# Substitutions in a minibinder against a YlxR domain-containing protein

Target, a YlxR domain-containing protein: MKKHIPIRMCIVCKNRFEQNMLFRFKVVLGDIVPKAEHGRSGYLCQNCIEREDKVLQKAFSKICKNLNTKITQQGLKEIFLNGKD

Starting minibinder, 93 residues: PSLEELLDKILSPESIKMGKSFAKENGFTLTESDLKTIFKIAVKAVKENGMDYDDALDYGFFYVKGIYVVNPPDMLYDLLENNGISFLDLVNQ

Folding the sequences together gives this model.
């Protein structure tokens, strides 16, 4: 199989990145999860996870109208970065 | 319904137009036959190799067209969703 690194677009800044440079997530029943077997993926770049909560909330609300939780920078960092402080 | 029957529903004239518009915006060509083959390869990748759905759709697209395009799975998901069909529906056939 030919090696192929997909190009994806960050949901916040709309810039293009190789997939391995992005936080990958899915929305499962209104929850943002870092891994699931099924469903459409979204992507967030490493710069945009540092953006303010309002910006992050707006972007995630566009991709899912029925989010179960308030989107915050800290919450996303806990999901993607394991919050081991 | 069979995989072929589901693919025929997904590939309505409107859906083919959407796929061709995506191709035009990105500087390549995309036919109905290409789209069928992409979905068939993607389904096989899931069923035989356990590939994540987005990766499978991207793999199928790349296998058929051999070019880098930003997020081909997004366009392919739009075709499915516009016809009320999920990729899981295809995989379960």
């Amino acid at each position: 199989m030919k090696k192929h690194i997909p190009i994806r677009m960050c949901i916040v800044c709309k810039n293009r990145f190789e997939q391995n440079m992005l936080f990958r997530f899915k929305v499962v029943l209104g929850d943002i999860v870092p891994k699931a077997e099924h469903g459409r993926s979204g992507y967030l770049c490493q710069n945009c996870i540092e953006r303010e909560d309002k910006v992050l909330q707006k972007a995630f609300s566009k991709i899912c109208k029925n989010l179960n939780t308030k989107i915050t920078q800290q919450g996303l960092k806990e999901i993607f970065l394991n919050g081991k402080d | 319904p069979s995989l072929e029957e589901l693919l025929d529903k997904i590939l309505s004239p409107e859906s083919i137009k959407m796929g061709k518009s995506f191709a035009k915006e990105n500087g390549f060509t995309l036919t109905e036959s290409d789209l069928k083959t992409i979905f068939k390869i993607a389904v096989k990748a899931v069923k035989e190799n356990g590939m994540d759905y987005d990766d499978a759709l991207d793999y199928g697209f790349f296998y058929v067209k051999g070019i880098y395009v930003v997020n081909p799975p997004d366009m392919l998901y739009d075709l499915l969703e516009n016809n009320g069909i999920s990729f899981l529906d295809l995989v379960n056939q």

The site is rich in basic side chains. It takes in the target's N-terminal loop around H4, strands bearing R8, R16, R24 and K26, and a loop from K35 to S41. The binder meets it mainly with helices 4 and 5 and neighbouring loops. Below, residues numbered up to 43 are the target's, and those from 52 onward are the binder's. All structures and binding changes are computed, not measured.

1. Is the D52Y variant predicted to bind better than the starting design, worse, or the same? Worse. The binder's loop residue D52 forms salt bridges with target R24 and K26. Tyrosine removes the charge and adds bulk, but it cannot be placed reliably, so the cause is uncertain.

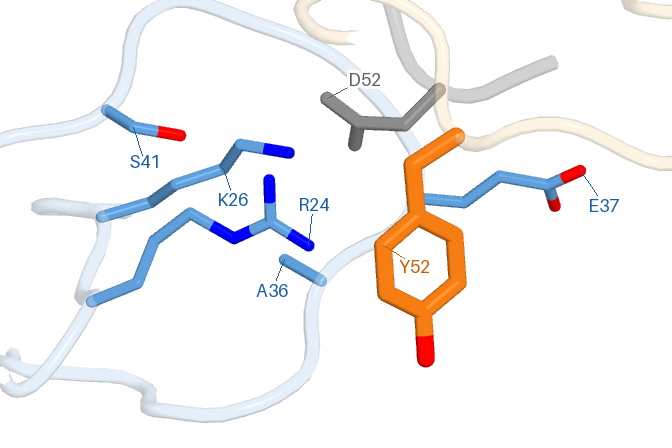
D52Y near target R24, K26 and E37, with the old side chain gray, the new one orange and target residues blue. These views use one predicted model apiece and draw its polar contacts as dashes; the text goes by what most predictions agree on, which may be fewer bonds.

2. Is F62W with E81R favourable or unfavourable for predicted binding? Unfavourable. In the starting design, F62 on helix 4 rests against target H4, and E81 on helix 5 pairs with R40. Neither replacement has a dependable modelled position. Repulsion between R81 and R40 is plausible, but neither substitution is tested alone.

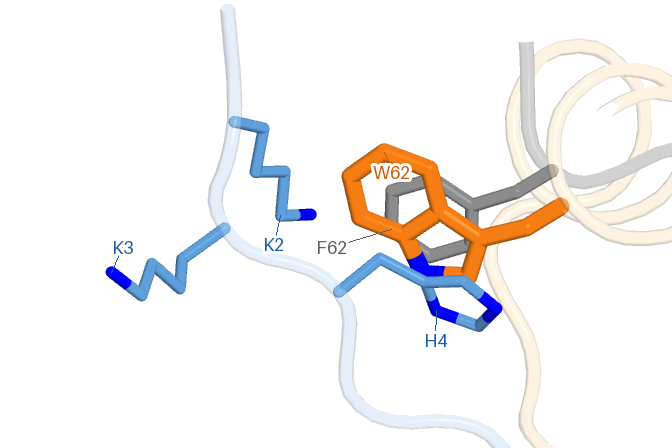
F62W beside target K2, K3 and H4.

3. Do Y68N and Y77F together help or hurt modelled binding? They help, and both enter the running best. Loop residue Y68 only lies against target H4, whereas the smaller N68 touches H4 and I5 and hydrogen-bonds to the backbone of K3 and I5, a good use of an amide. On helix 5, F77 gives up tyrosine's hydrogen bond to the G39 backbone and lies against both G39 and R40.

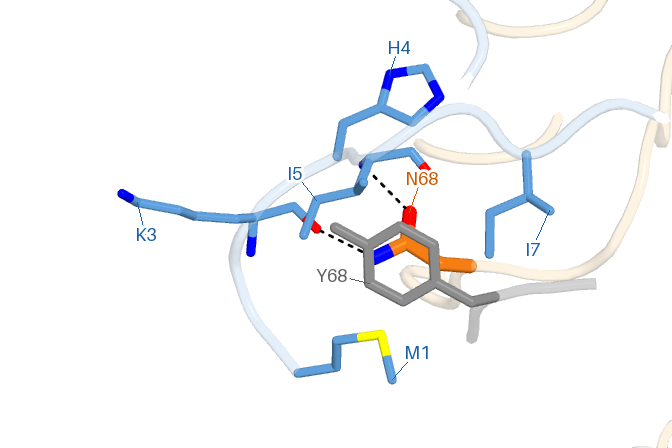
Y68N beside target K3, H4 and I5.

4. Is D52M harmful or helpful to the predicted complex? Neither; it is roughly neutral and is not kept. Methionine trades the salt bridges to target R24 and K26 for contact with K35. The binder's D54 takes over both bridges while leaving R8, which may explain the even balance.

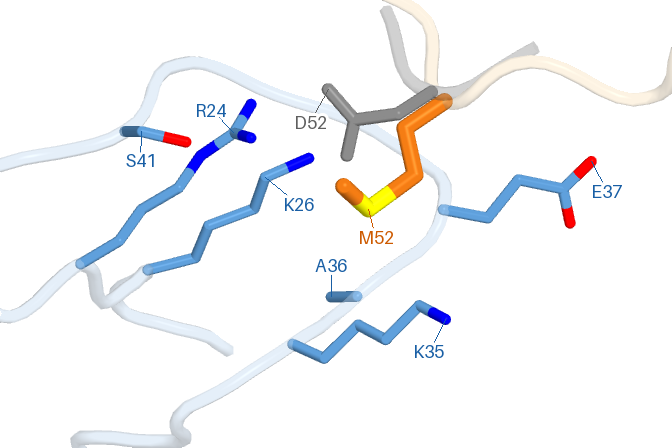
D52M among target R24, K26, K35 and A36.

5. Weaker or stronger in the prediction: the binder with Y53F and F62W? Stronger, and both are carried forward. On helix 4, F53 loses tyrosine's hydrogen bond to target H38 but stays against that residue and gains a backbone-to-backbone hydrogen bond with E37. The larger W62 ring reaches K2 as well as K3 and H4. Either change, or both, could supply the gain.

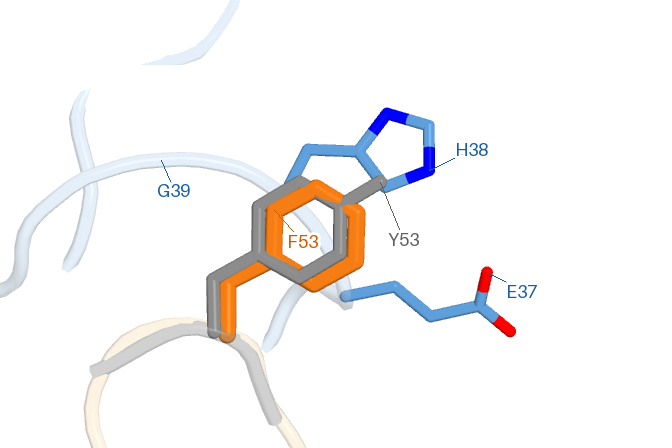
Y53F beside target E37, H38 and G39.

6. Is F77Y expected to increase affinity for the target? No; a decrease is expected, so F77 stays. The restored hydroxyl bonds to the target's G39 backbone again, but ring contact with G39 goes, as does the backbone bond between F53 and E37. The plain ring appears to fit this loop better.

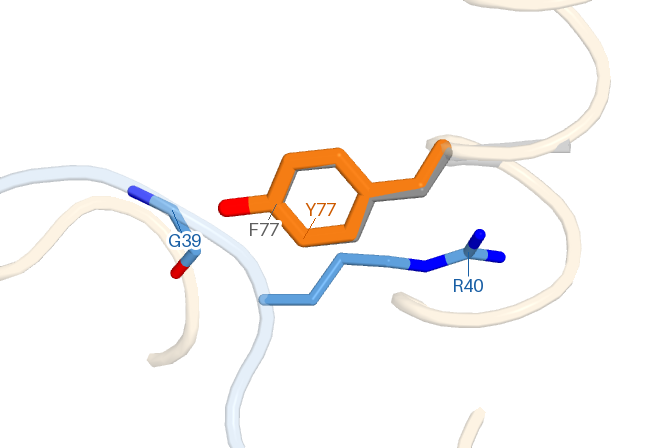
F77Y beside target G39 and R40.

7. Is the variant with F53Y and F77M predicted to be better than the running best, worse, or the same? Worse. Y53 exchanges the backbone bond with target E37 for a hydrogen bond to H38, and M77 touches R40 but not G39. Both may loosen the fit to this loop, though their effects cannot be separated.

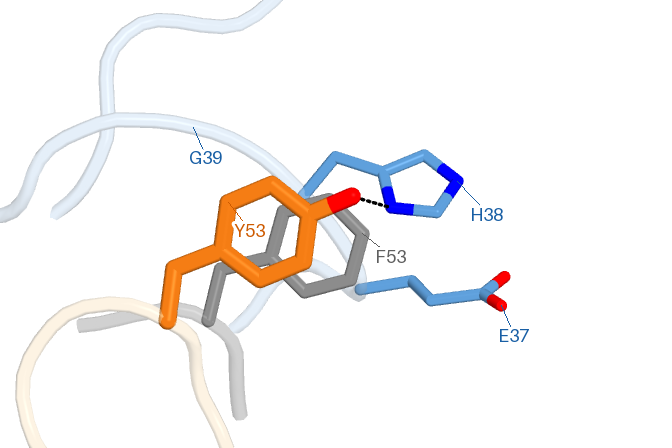
F53Y beside target E37, H38 and G39.

8. Is D52M, now alongside F53 and W62, favourable or unfavourable for computed binding? Favourable, and it joins the running best. M52 lies against target K35 and this time A36 too, while D54 again leaves R8 to take over the bridges to R24 and K26. The added contact may be why a previously neutral substitution now helps; its value seems to depend on the rest of the binder.

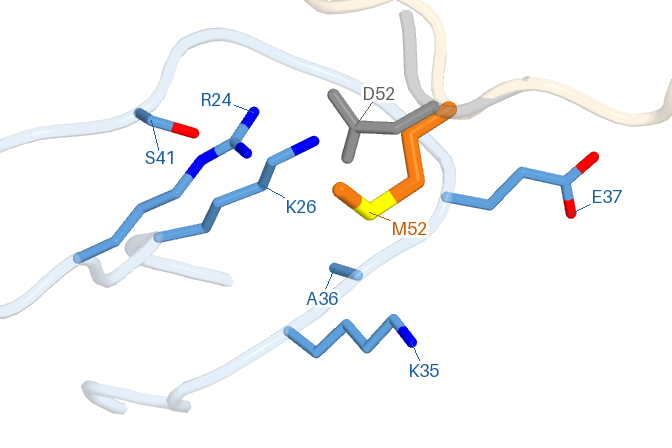
D52M among target R24, K26, K35 and A36.

9. Do W62K and F77Y help or hurt predicted binding? They hurt greatly. In the running best, W62 covers target K2 to H4, and F77 covers G39 and R40. The new side chains have no trustworthy placement. F77Y is already unfavourable alone, and a lysine facing K2 and K3 may add repulsion.

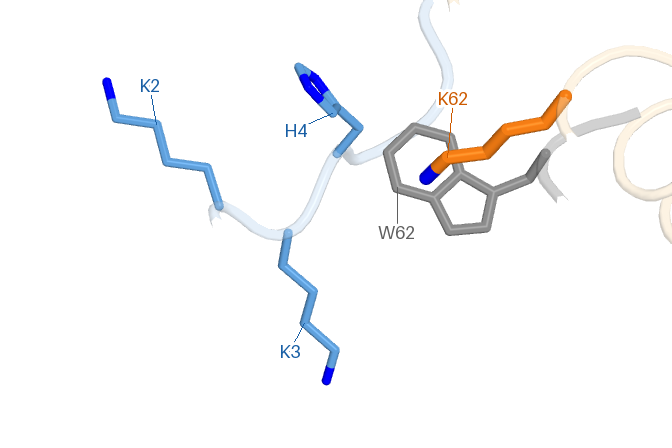
W62K beside target K2, K3 and H4.

10. Is D78E harmful or helpful to the modelled complex? Very harmful. D78 on helix 5 forms a salt bridge with target R40, whereas E78 hardly meets it. The charge is unchanged, so the extra methylene probably carries the carboxylate out of position.

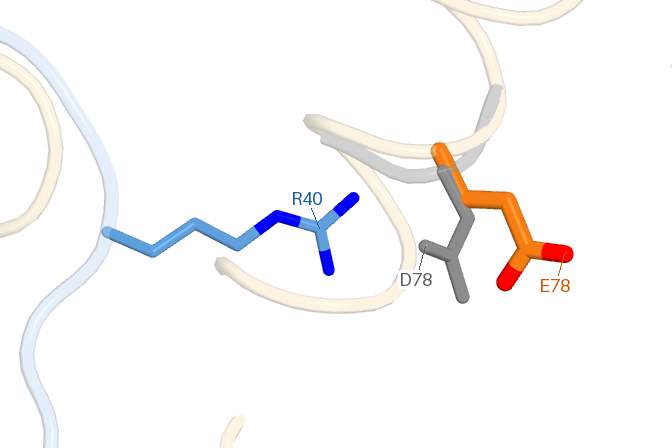
D78E beside target R40.

11. Weaker or stronger, as computed: the binder with W62Q? Weaker. Glutamine keeps contact with target H4 but loses K2 and K3, and the binder's N68 loses its bond to the K3 backbone. The broad indole may both cover this loop and steady it for N68.

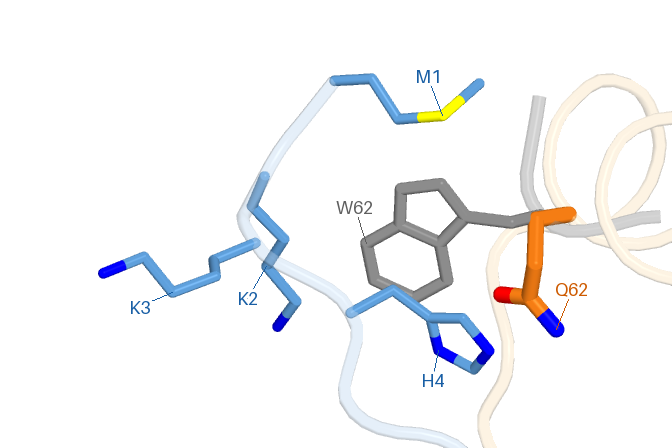
W62Q beside target M1, K2, K3 and H4.

12. Are N68D and F77Y together expected to increase affinity? No; a large decrease is expected. D68 loses the backbone bonds to target K3 and I5 and only grazes H4 and I5, while W62 slips off K2 and K3. Y77 bonds to the G39 backbone. Aspartate lacks asparagine's hydrogen-bond donor, which probably matters, but F77Y may share the blame.

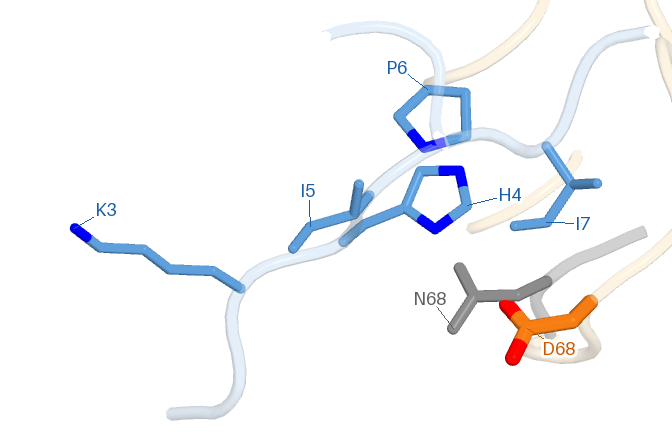
N68D beside target K3, H4 and I5.

13. Is L88S predicted to bind better than the running best, worse, or the same? Worse. L88 on helix 6 sits against target H38, while serine makes no lasting contact with the target. It is presumably too short to cover the histidine ring.

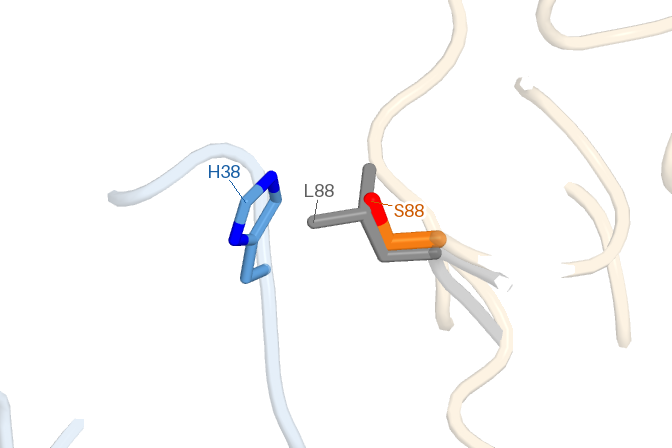
L88S beside target H38.

14. Is D54L favourable or unfavourable for modelled binding? Strongly unfavourable. D54 on helix 4 bridges to target R24 and K26 and hydrogen-bonds to both the side chain and backbone of S41. Leucine's position is unresolved, but its side chain can make none of these bonds, which likely accounts for the loss.

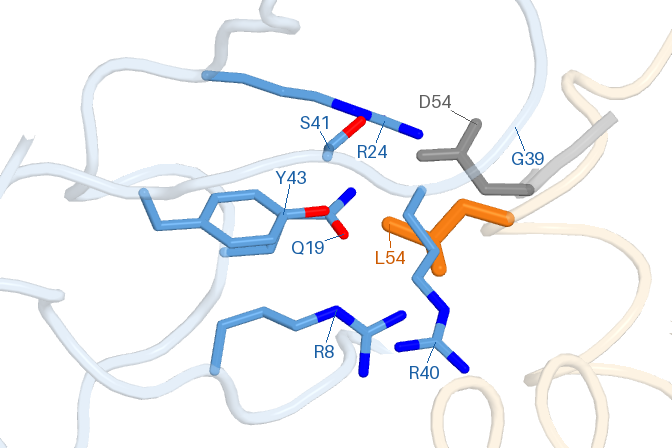
D54L among target R8, R24, S41 and Y43.

15. Does F77E help or hurt computed binding? It hurts badly. Although opposite in charge to target R40, E77 merely rests against it without a salt bridge, and contact with G39 disappears. N68 also loses its bonds to the target backbone. With D74, D78 and E81 already around R40, another acid may offer less than a flat ring.

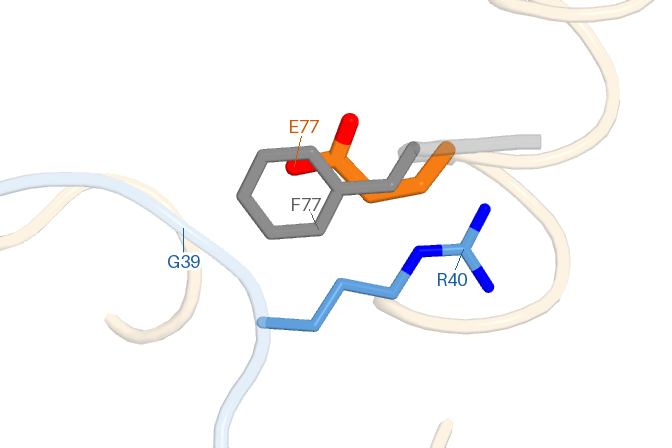
F77E beside target G39 and R40.

16. Is W62T with N68P harmful or helpful to the predicted complex? Very harmful. T62 hydrogen-bonds to target H4 but no longer reaches K2 or K3. P68, lacking the amide side chain, keeps no consistent target contact. Both losses fall on the target's N-terminal loop, and either could drive the result.

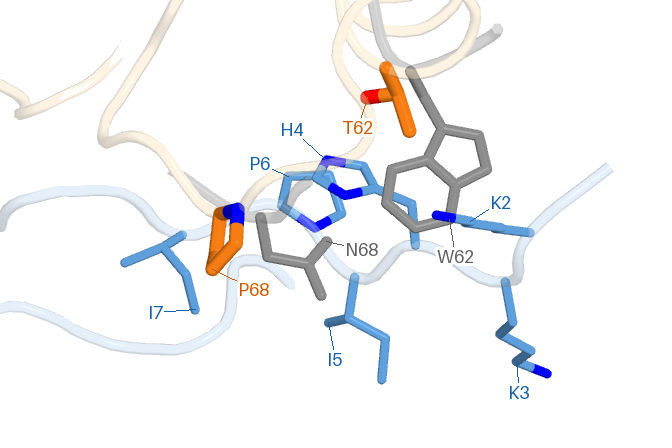
W62T and N68P along target K2 to I7.

17. Weaker or stronger in the prediction: the binder with V70E and F77W? Much weaker. Loop residue V70 nestles among target I7, R8, M9 and R16, and F77 lies on G39 and R40. Neither replacement can be located with confidence. A charge may suit the partly nonpolar patch poorly, or tryptophan may be too large, but this variant cannot tell which.

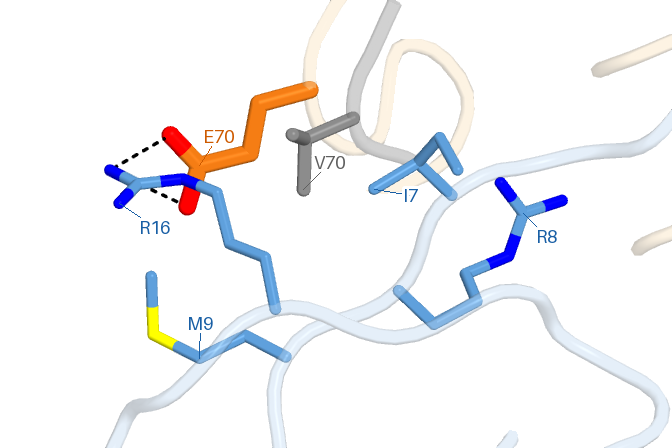
V70E among target I7, R8, M9 and R16.

18. Is F53S expected to increase affinity? No; a decrease is expected. Serine still touches target H38 and makes hydrogen bonds with H38 and G39, but the backbone bond to E37 goes, as does D54's bond to the S41 backbone. The new polar contacts apparently do not make up for the phenyl ring.

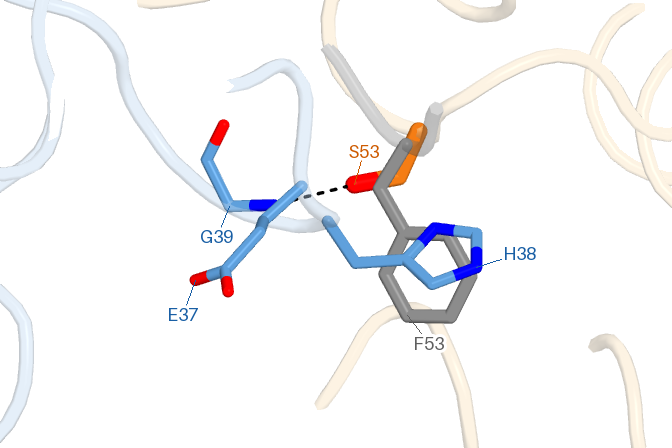
F53S beside target E37, H38 and G39.

The best design overall is variant 8, which carries D52M, Y53F, F62W, Y68N and Y77F. It is predicted to bind far better than the starting design, and its interface is modelled with confidence.

Final sequence: PSLEELLDKILSPESIKMGKSFAKENGFTLTESDLKTIFKIAVKAVKENGMMFDDALDYGFWYVKGINVVNPPDMLFDLLENNGISFLDLVNQ

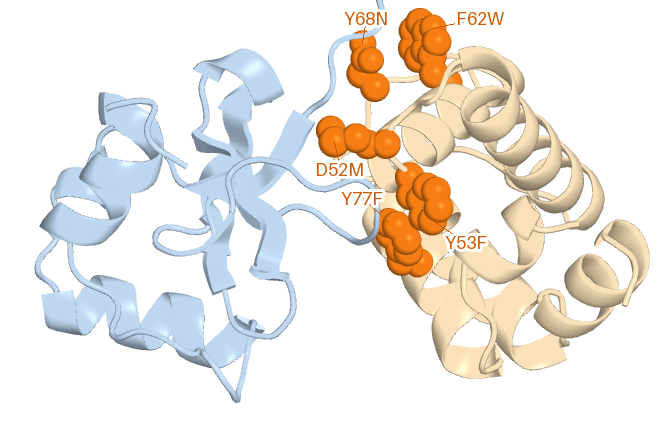
The final complex, with the target pale blue, the binder pale orange and the substituted side chains as orange spheres.

The predictions favour a binder that meets this target's basic residues with precisely placed acids: D54 at R24 and K26, D55 at R24, D58 at R8, and D74, D78 and E81 around R40. Of these, only D54 and D78 are tested singly, and both appear critical. Along the target's N-terminal stretch, they favour a broad aromatic at binder position 62, an amide at 68 to bond with the backbone, and probably a compact nonpolar residue at 70, next to N71's backbone bond with I7. Against the target's K35 to R40 loop, they favour nonpolar side chains: methionine at 52, phenylalanine at 53 and 77, and leucine at 88.

The same predictions argue against removing the acid at 54, lengthening it at 78, putting smaller polar residues at 53, 62 or 88, or placing a hydroxyl or an acid at 77. Here, a new hydrogen bond or an opposite charge does not by itself improve predicted binding when it costs existing packing or backbone contacts.